Interviewer: The target is lysozyme from Candidatus Liberibacter solanacearum: MAITEQQADDLLKRDISKCLSQVFTVSPILIHAGENRISAIGDFVFNLGIGRYRASTLRKCVDAEDWKSASHECKRWVFAGGKKLKGLVARREIEAELLLEN

The starting binder is an antibody Fv: VH: QVQLVQSGAEVKKPGASVKVSCKAFGYTSTLYAIHWVRQAPGQGLEWVGWIFPGNGTTRYAQKFQGRVTMTRDTSISTAYMELSRLRSDDTAVYYCARLTYYSKGYFDSWGQGTMVTVSS VL: DIQMTQSPSSVSASVGDRVTIACQASQYISKSLNWYQQRPGKAPQLLIYKASNLHSGVPSRFSGSGSGTDFTLTINSLQPEDFATYYCQQSYRSSSTFGGGTKLEIK

Folding the sequences together gives this model.
């Protein structure tokens, strides 16, 4: 392996930090939303990218502070290459639950 | 140590405008939202709106839409609230308050308040 | 905006008494409710966040409870320094609305 476990962990922490910076730039409202909602959107962006989030109905729901609709919209994002993937479903379900509470 | 220092008391006539400042000390001002809350004499706390100094995004209470403008100058770590077309029921102490960094949703630091008196 | 209704508007009580203050939200806010104490001439100070968590340095005689739309602040064994006005504030949405306040007067 070209890097140590500590180096890999440090890289992951940096990637999450970059995601949150992008998230707060696109949806400043999240400053008020609490750690659960911030974590949900941060995880979504880390997984699917800021571009998909920025263009999404999920972003519109978040910006309107409509957390019920945001949770519902989040669950739709379960496809890669046209296939519904169990891993994406599981991830979206966790994110969707986090969006319901700050 | 975190501190918010507001501009001094103002006396205004009806129809005028007032601009209150809130200078931030002891933290990176672009990372925390600043809320404005007012309190008329003998009355409760009333939320006016917020600004996120990082990019200038604002939200205003519906009651104040069209009369309030919140701005910031990041070079001096200062947020501003301007209220126009003043009337006597705008007489209040105006507070700025810092929202905790994203996790808890409460105001962890308050300015000392600025008395704005509107009288003819 | 979410409306916060606080009751009673004032209460008279003696040192040593238990006092309960209620706060009701116009819609579901989960546990996103904070309690503040304000002494005359001072800015508000946080007592309780997320309905039931005591802020650092707040005496254990203060407690909070509730979820959804109905919340309470309880002060056990009132002390002279508890004479103040108490406010609830919702943090479910960024429009951080406050209850009307409860003035606690010592008999």
């Amino acid at each position: 392996m070209a890097i140590t476990e500590q180096q890999a962990d440090d890289l992951l922490k940096r990637d999450i930090s970059k995601c949150l910076s992008q998230v707060f730039t696109v949806s400043p409202i999240l400053i008020h939303a609490g750690e659960n909602r911030i974590s949900a959107i941060g995880d979504f962006v880390f997984n699917l990218g800021i571009g998909r989030y920025r263009a999404s109905t999920l972003r519109k729901c978040v910006d309107a502070e409509d957390w019920k609709s945001a949770s519902h919209e989040c669950k739709r994002w379960v496809f890669a290459g046209g296939k519904k993937l169990k891993g994406l479903v599981a991830r979206r379900e966790i994110e969707a639950e986090l969006l319901l509470e700050n | 140590q975190v501190q918010l220092v507001q501009s001094g008391a103002e006396v205004k006539k009806p129809g005028a405008s007032v601009k209150v400042s809130c200078k931030a000390f002891g933290y990176t001002s672009t990372l925390y939202a600043i809320h404005w809350v007012r309190q008329a004499p003998g009355q409760g706390l009333e939320w006016v709106g917020w600004i996120f100094p990082g990019n200038g995004t604002t939200r205003y209470a519906q009651k104040f839409q069209g009369r309030v403008t919140m701005t910031r100058d990041t070079s001096i770590s200062t947020a501003y609230m301007e209220l126009s077309r003043l009337r006597s029921d705008d007489t209040a102490v105006y507070y700025c308050a810092r929202l905790t960094y994203y996790s808890k949703g409460y105001f962890d630091s308050w300015g000392q308040g600025t008395m704005v008196t509107v009288s003819s | 905006d979410i409306q916060m209704t606080q009751s009673p508007s004032s209460v008279s009580a003696s040192v040593g008494d238990r006092v309960t203050i209620a706060c009701q939200a116009s819609q579901y806010i989960s546990k996103s409710l904070n309690w503040y104490q304000q002494r005359p001439g001072k800015a508000p100070q946080l007592l309780i966040y997320k309905a039931s968590n005591l802020h650092s340095g707040v005496p254990s005689r203060f407690s909070g409870s509730g979820s959804g739309t109905d919340f309470t602040l309880t002060i056990n064994s009132l002390q002279p320094e508890d004479f103040a006005t108490y406010y609830c504030q919702q943090s479910y949405r960024s429009s951080s609305t406050f209850g009307g306040g409860t003035k606690l007067e010592i008999k």

Where do they meet?

Designer: Every structure and binding effect here is predicted, and none is measured. Numbering is sequential along each chain; H: and L: mark the antibody's heavy and light chains, and target residues have no prefix.

The heavy chain covers a helical patch, with H:Trp50 against Ile29 and His32, H:Phe52 and H:Leu99 against Ile31, and H:His35 hydrogen-bonded to His32. The light chain takes a more polar edge, where L:Arg93 and L:Ser94 hydrogen-bond to Glu65, and L:Ser32 to Asn102.

Interviewer: In the first step, is the H:Trp50Val variant worse at binding than the start?

Designer: No, it's predicted to be better, and becomes the running best. The small valine gives up tryptophan's contacts with Ile29 and His32, but H:Phe52 picks up Ile29, H:Pro53 meets Ile31 and H:Leu31 meets Phe24. That repacking may outweigh the loss.

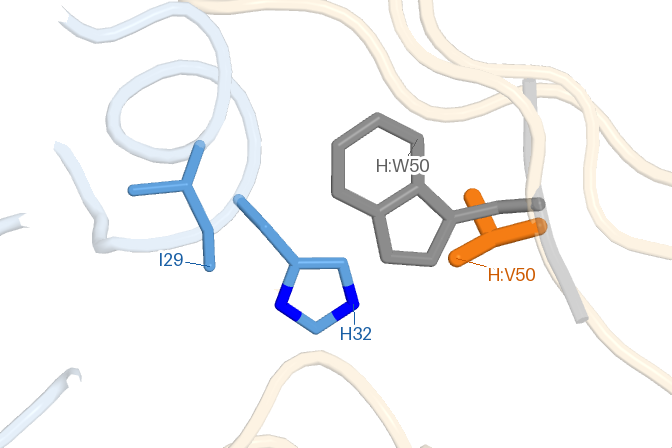
H:Trp50Val beside Ile29 and His32, with the old side chain gray, the new one orange and target residues blue. The close-ups each come from a single predicted structure, whose polar contacts are dashed; the description keeps to bonds found in a majority of the models.

Interviewer: Tell me whether L:Tyr28Lys with L:Ser94Asn leaves binding better or worse than the running best.

Designer: Far worse, by prediction. L:Tyr28 has no stable contact, whereas L:Ser94 nestles against Ile29 and His32 and hydrogen-bonds to Glu65. Asparagine may not fit there, but the variant cannot be placed reliably, and neither swap is isolated.

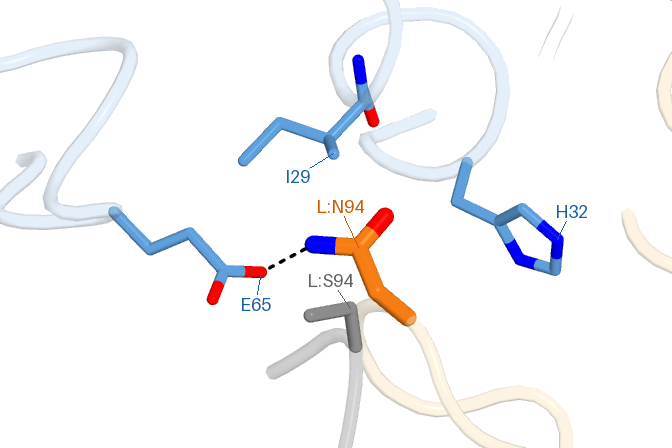
L:Ser94Asn with target residues Ile29, His32 and Glu65.

Interviewer: Does H:Tyr32Asp leave binding unchanged?

Designer: No, predicted binding goes down. Both side chains only graze Ile31, so the contacts don't explain it. A charge beside that hydrophobic residue may be costly.

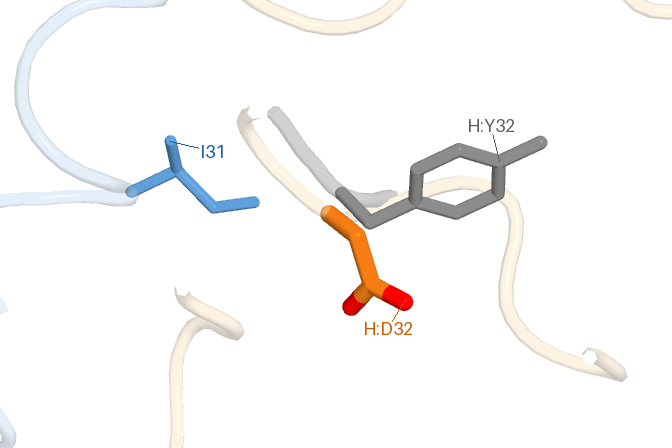
H:Tyr32Asp beside the target's Ile31.

Interviewer: Does the variant with H:Pro53Ile and H:Lys104Gly outperform the running best?

Designer: No, they're predicted to perform alike, so neither swap is kept. Proline's contact with Ile31 and lysine's salt bridge to Glu35 disappear, perhaps offset as H:Asn55 reaches Pro28 and H:Leu99 reaches Ile31.

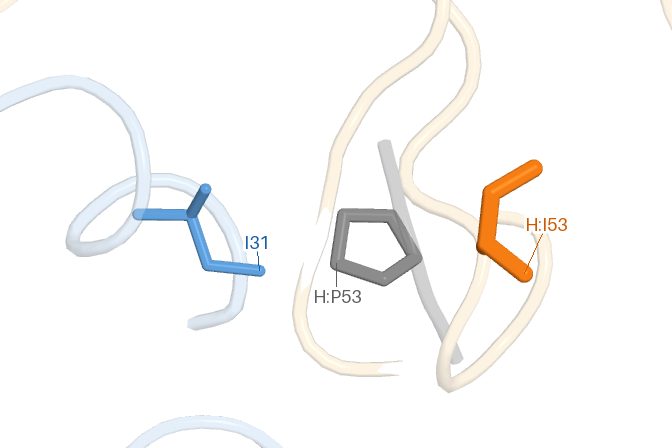
H:Pro53Ile near the target's Ile31.

Interviewer: True or false: H:Thr57Ile with L:Ser94Asn strengthens binding.

Designer: False; predicted binding gets much weaker. Beforehand, H:Thr57 just brushes Pro28 and L:Ser94 holds Glu65; afterward, there is no trustworthy structure to read. Both steps containing L:Ser94Asn fare badly, which casts suspicion on it without proving the case.

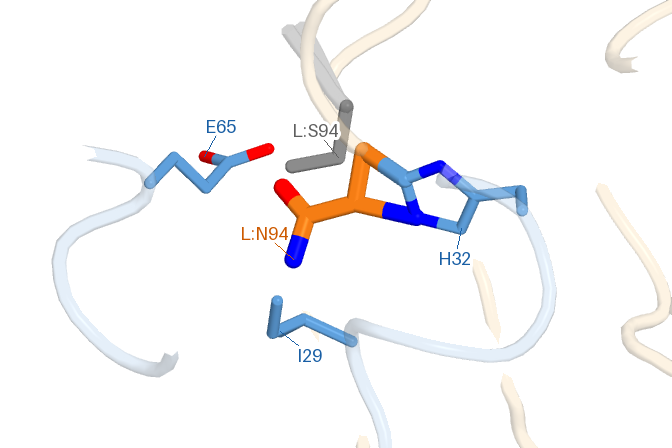
L:Ser94Asn among the target's Ile29, His32 and Glu65.

Interviewer: Is the variant with H:Val50Trp and H:Pro53Ala worse at binding than the running best?

Designer: No, it's computed to be better, and both swaps carry forward. Tryptophan again covers Ile29 and His32. Alanine lets go of Ile31, while H:Phe52 gains Phe24 and H:Asn55 hydrogen-bonds to the Thr25 backbone. This design differs from the start only by H:Pro53Ala, so that swap earns the gain over the start, possibly by letting the loop settle differently without proline's rigid ring.

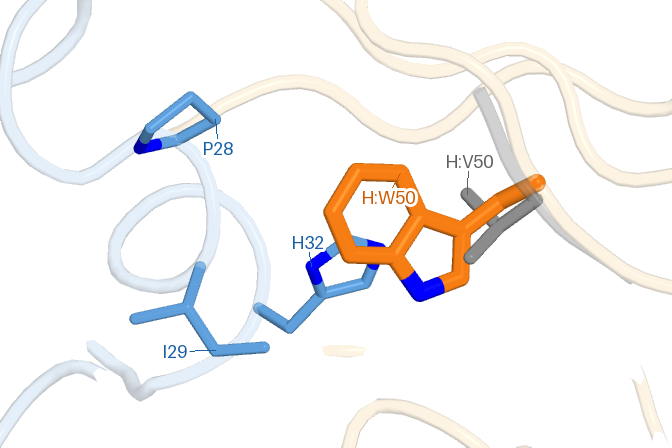
H:Val50Trp by Pro28, Ile29 and His32, with the old binder laid onto the new pose.

Interviewer: Tell me whether H:Gly26Asn leaves binding better or worse.

Designer: Neither; modelled binding looks about equal, and glycine stays. Neither residue engages the target, though H:Tyr101 gains a contact with Ile31.

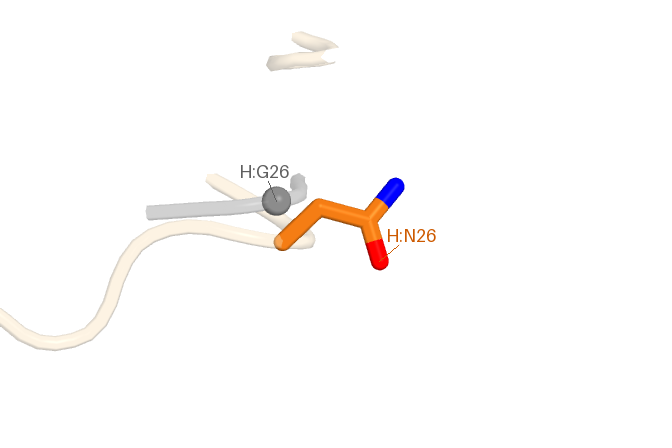
H:Gly26Asn, with no target residue near enough to draw.

Interviewer: Do H:Leu31His and H:Tyr32His leave binding unchanged?

Designer: Yes, essentially unchanged in the prediction, so neither is adopted. H:His31 keeps leucine's contact with Phe24 and adds Ser21, while H:His32 skims Ile31 as tyrosine does.

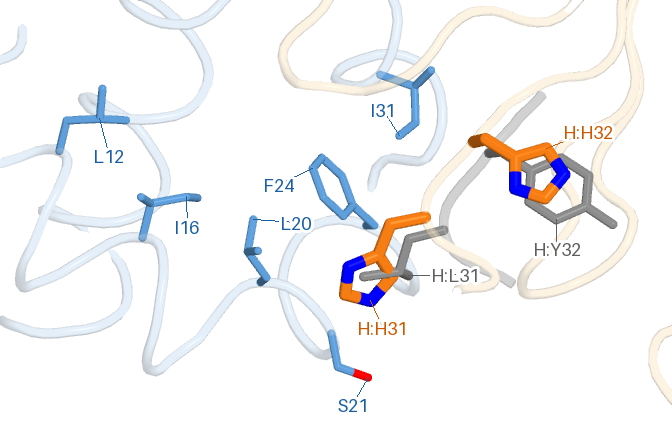
H:Leu31His and H:Tyr32His near Ser21, Phe24 and Ile31.

Interviewer: Does the variant with H:Gly26Lys and H:Tyr101Lys outperform the running best?

Designer: No, they're expected to bind alike, and the running best stands. H:Lys26 stays off the target. H:Lys101 lies against Phe24, where its long hydrocarbon stem may substitute for the tyrosine ring.

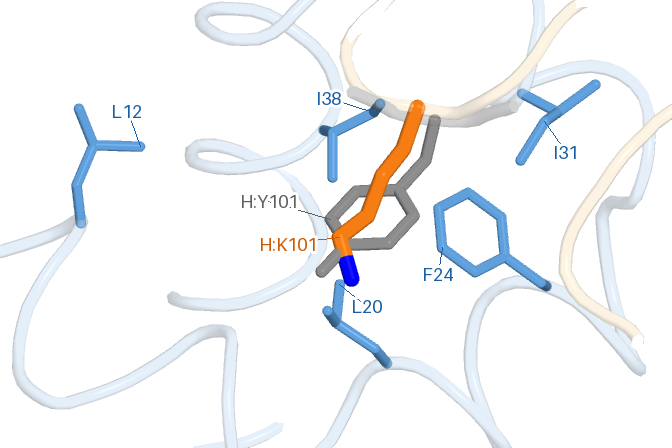
H:Tyr101Lys near Leu20, Phe24 and Ile31.

Interviewer: True or false: H:Tyr101Trp with H:Lys104Tyr strengthens binding.

Designer: False; predicted binding is essentially unchanged, and both are dropped. Tryptophan keeps Phe24 and spreads onto Ala8, Leu11, Leu12 and Ile31, while H:Tyr104 trades the Glu35 salt bridge for contact with Ala2. A wider footprint need not make a better design.

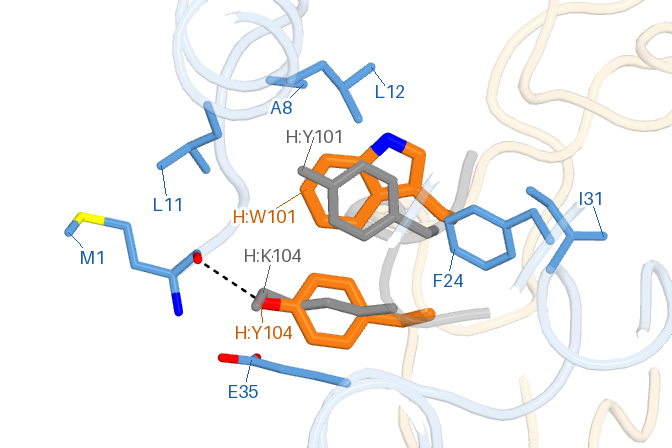
H:Tyr101Trp and H:Lys104Tyr with Ala8, Leu11, Leu12, Phe24, Ile31 and Glu35.

Interviewer: Is the variant with H:Gly105Leu and L:Arg93Lys worse at binding than the running best?

Designer: No, it's predicted to be better, and takes over as the running best. Where glycine offers no side chain, leucine rests on His32, Ala33 and Gly34. Lysine keeps arginine's contact with Glu65 and adds a hydrogen bond to its backbone. The extra packing, the bond or both could be responsible.

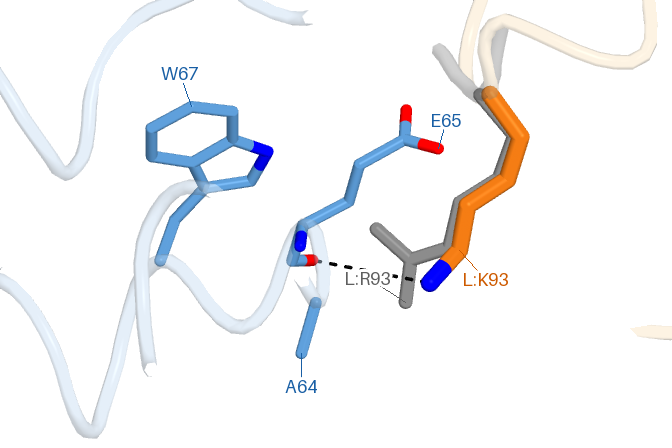
L:Arg93Lys beside Ala64, Glu65 and Trp67.

Interviewer: Tell me whether H:Tyr32Arg leaves binding better or worse.

Designer: Far worse, as modelled. The light touch on Ile31 vanishes and the antibody shifts, bringing H:Tyr102 against Glu35 and Ile38. Since aspartate also hurts while histidine is tolerated in a pair, this position seems to prefer a largely uncharged ring.

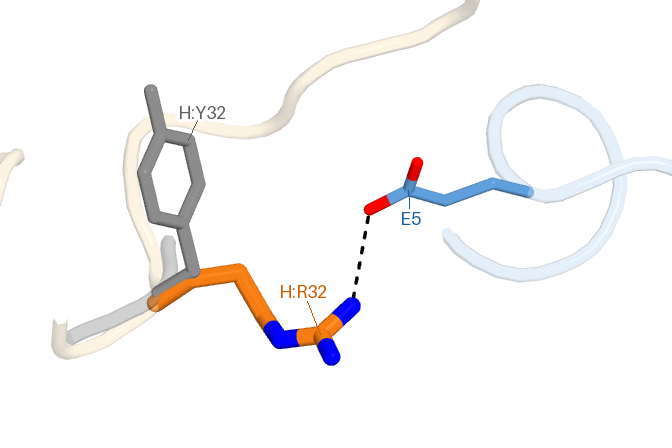
H:Tyr32Arg near Glu5, with the old binder overlaid on the new pose.

Interviewer: Do H:Leu31Ile and H:Phe52Tyr leave binding unchanged?

Designer: Yes, computed binding is about level, so neither carries forward. Isoleucine loses Ser21 but retains Phe24. Tyrosine covers Phe24, Pro28 and Ile31 just as phenylalanine does, suggesting that the shared ring is what matters.

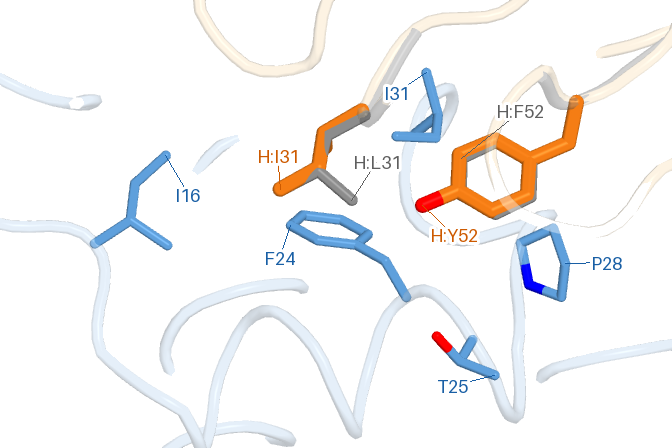
H:Phe52Tyr and H:Leu31Ile by Phe24, Pro28 and Ile31, with the old binder laid onto the new pose.

Interviewer: Does the variant with H:His35Tyr and L:Lys50Gln outperform the running best?

Designer: No, it's predicted to underperform. Tyrosine preserves the hydrogen bond to His32 and presses against it, but glutamine loses lysine's bond to the Asn102 backbone, and L:Lys93 loses its bond to Glu65. Crowding or the missing bonds could be the cause; the swaps can't be separated.

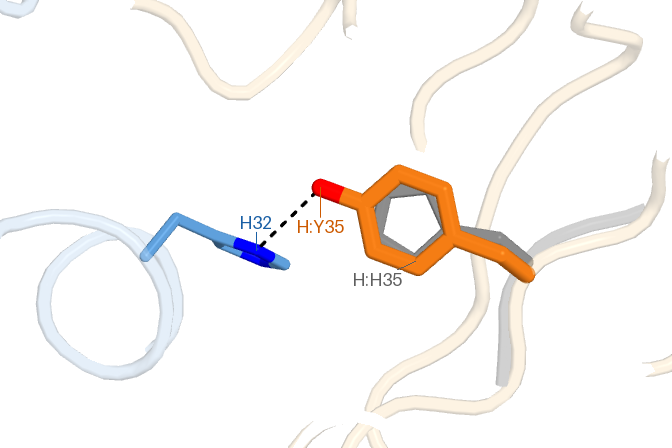
H:His35Tyr beside the target's His32.

Interviewer: True or false: H:Tyr101Arg strengthens binding.

Designer: False; modelled binding gets weaker. Arginine leaves tyrosine's place on Leu20 and Phe24 for a salt bridge with Asp9, and H:Leu99 loses Ile31. Lysine and tryptophan both keep Phe24 in their paired steps, so lost hydrophobic contact is a likelier explanation than charge alone.

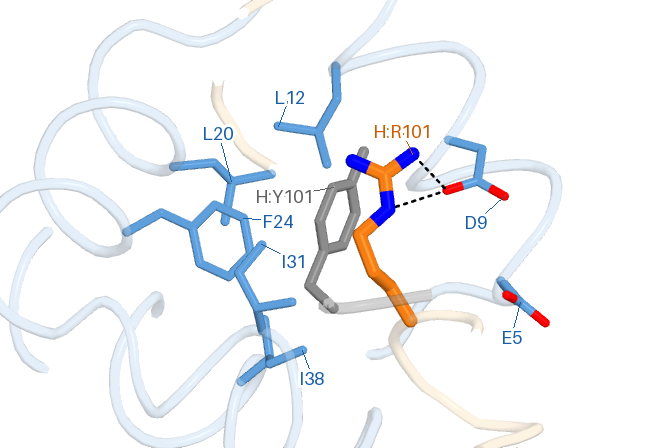
H:Tyr101Arg with Asp9, Leu20, Phe24 and Ile31.

Interviewer: Is the variant with H:Phe52Leu and H:Leu105Ile worse at binding than the running best?

Designer: Yes, it's predicted to be worse. H:Leu52 keeps Pro28 but loses Phe24 and Ile31. H:Ile105 keeps Ala33 and Gly34 but exchanges His32 for Asn102. Both remain hydrophobic, so shape probably matters, though either swap could be to blame.

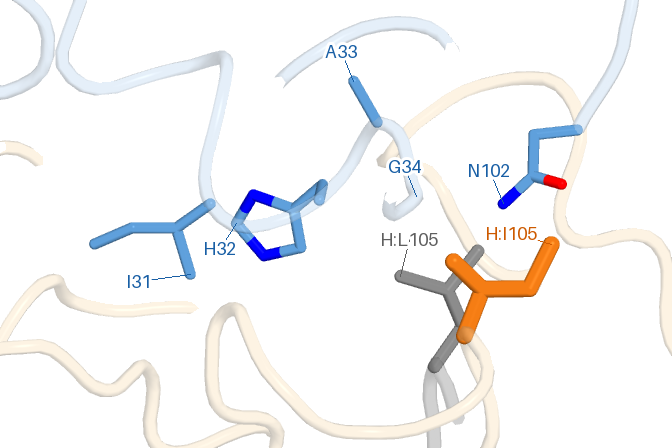
H:Leu105Ile near His32, Ala33, Gly34 and Asn102.

Interviewer: Which design is best overall?

Designer: The one carrying H:Pro53Ala, H:Gly105Leu and L:Arg93Lys, with H:Trp50 restored. It is predicted to bind far better than the start, with moderate confidence in its interface.

Its sequence is: VH: QVQLVQSGAEVKKPGASVKVSCKAFGYTSTLYAIHWVRQAPGQGLEWVGWIFAGNGTTRYAQKFQGRVTMTRDTSISTAYMELSRLRSDDTAVYYCARLTYYSKLYFDSWGQGTMVTVSS VL: DIQMTQSPSSVSASVGDRVTIACQASQYISKSLNWYQQRPGKAPQLLIYKASNLHSGVPSRFSGSGSGTDFTLTINSLQPEDFATYYCQQSYKSSSTFGGGTKLEIK

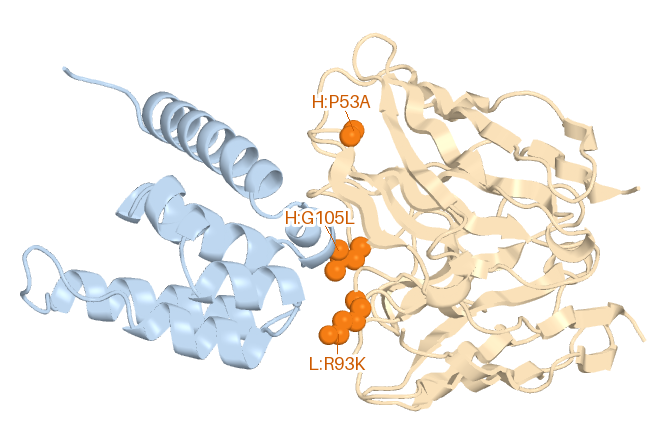
The whole final complex, with the target pale blue, the binder pale orange and side chains that differ from the start as orange spheres.

Interviewer: What does this target want from a binder?

Designer: The predictions favor hydrophobic cover from Phe24 to Gly34. That means a ring like H:Phe52 over Phe24, Pro28 and Ile31, with H:Leu31 and H:Tyr101 on Phe24, and H:Trp50, H:Leu99 and H:Leu105 around His32. Alongside H:Trp50, they prefer H:Ala53 to proline, although it makes no lasting contact.

They also favor designs with hydrogen bonds around that patch: H:His35 to His32, H:Asn55 and H:Arg59 to the target's backbone, L:Lys93 and the small L:Ser94 to Glu65, and L:Ser32 and L:Lys50 to Asn102.

They argue against replacing H:Tyr32 with a charged residue, giving up Phe24 packing for a salt bridge and, less certainly, enlarging L:Ser94 to asparagine.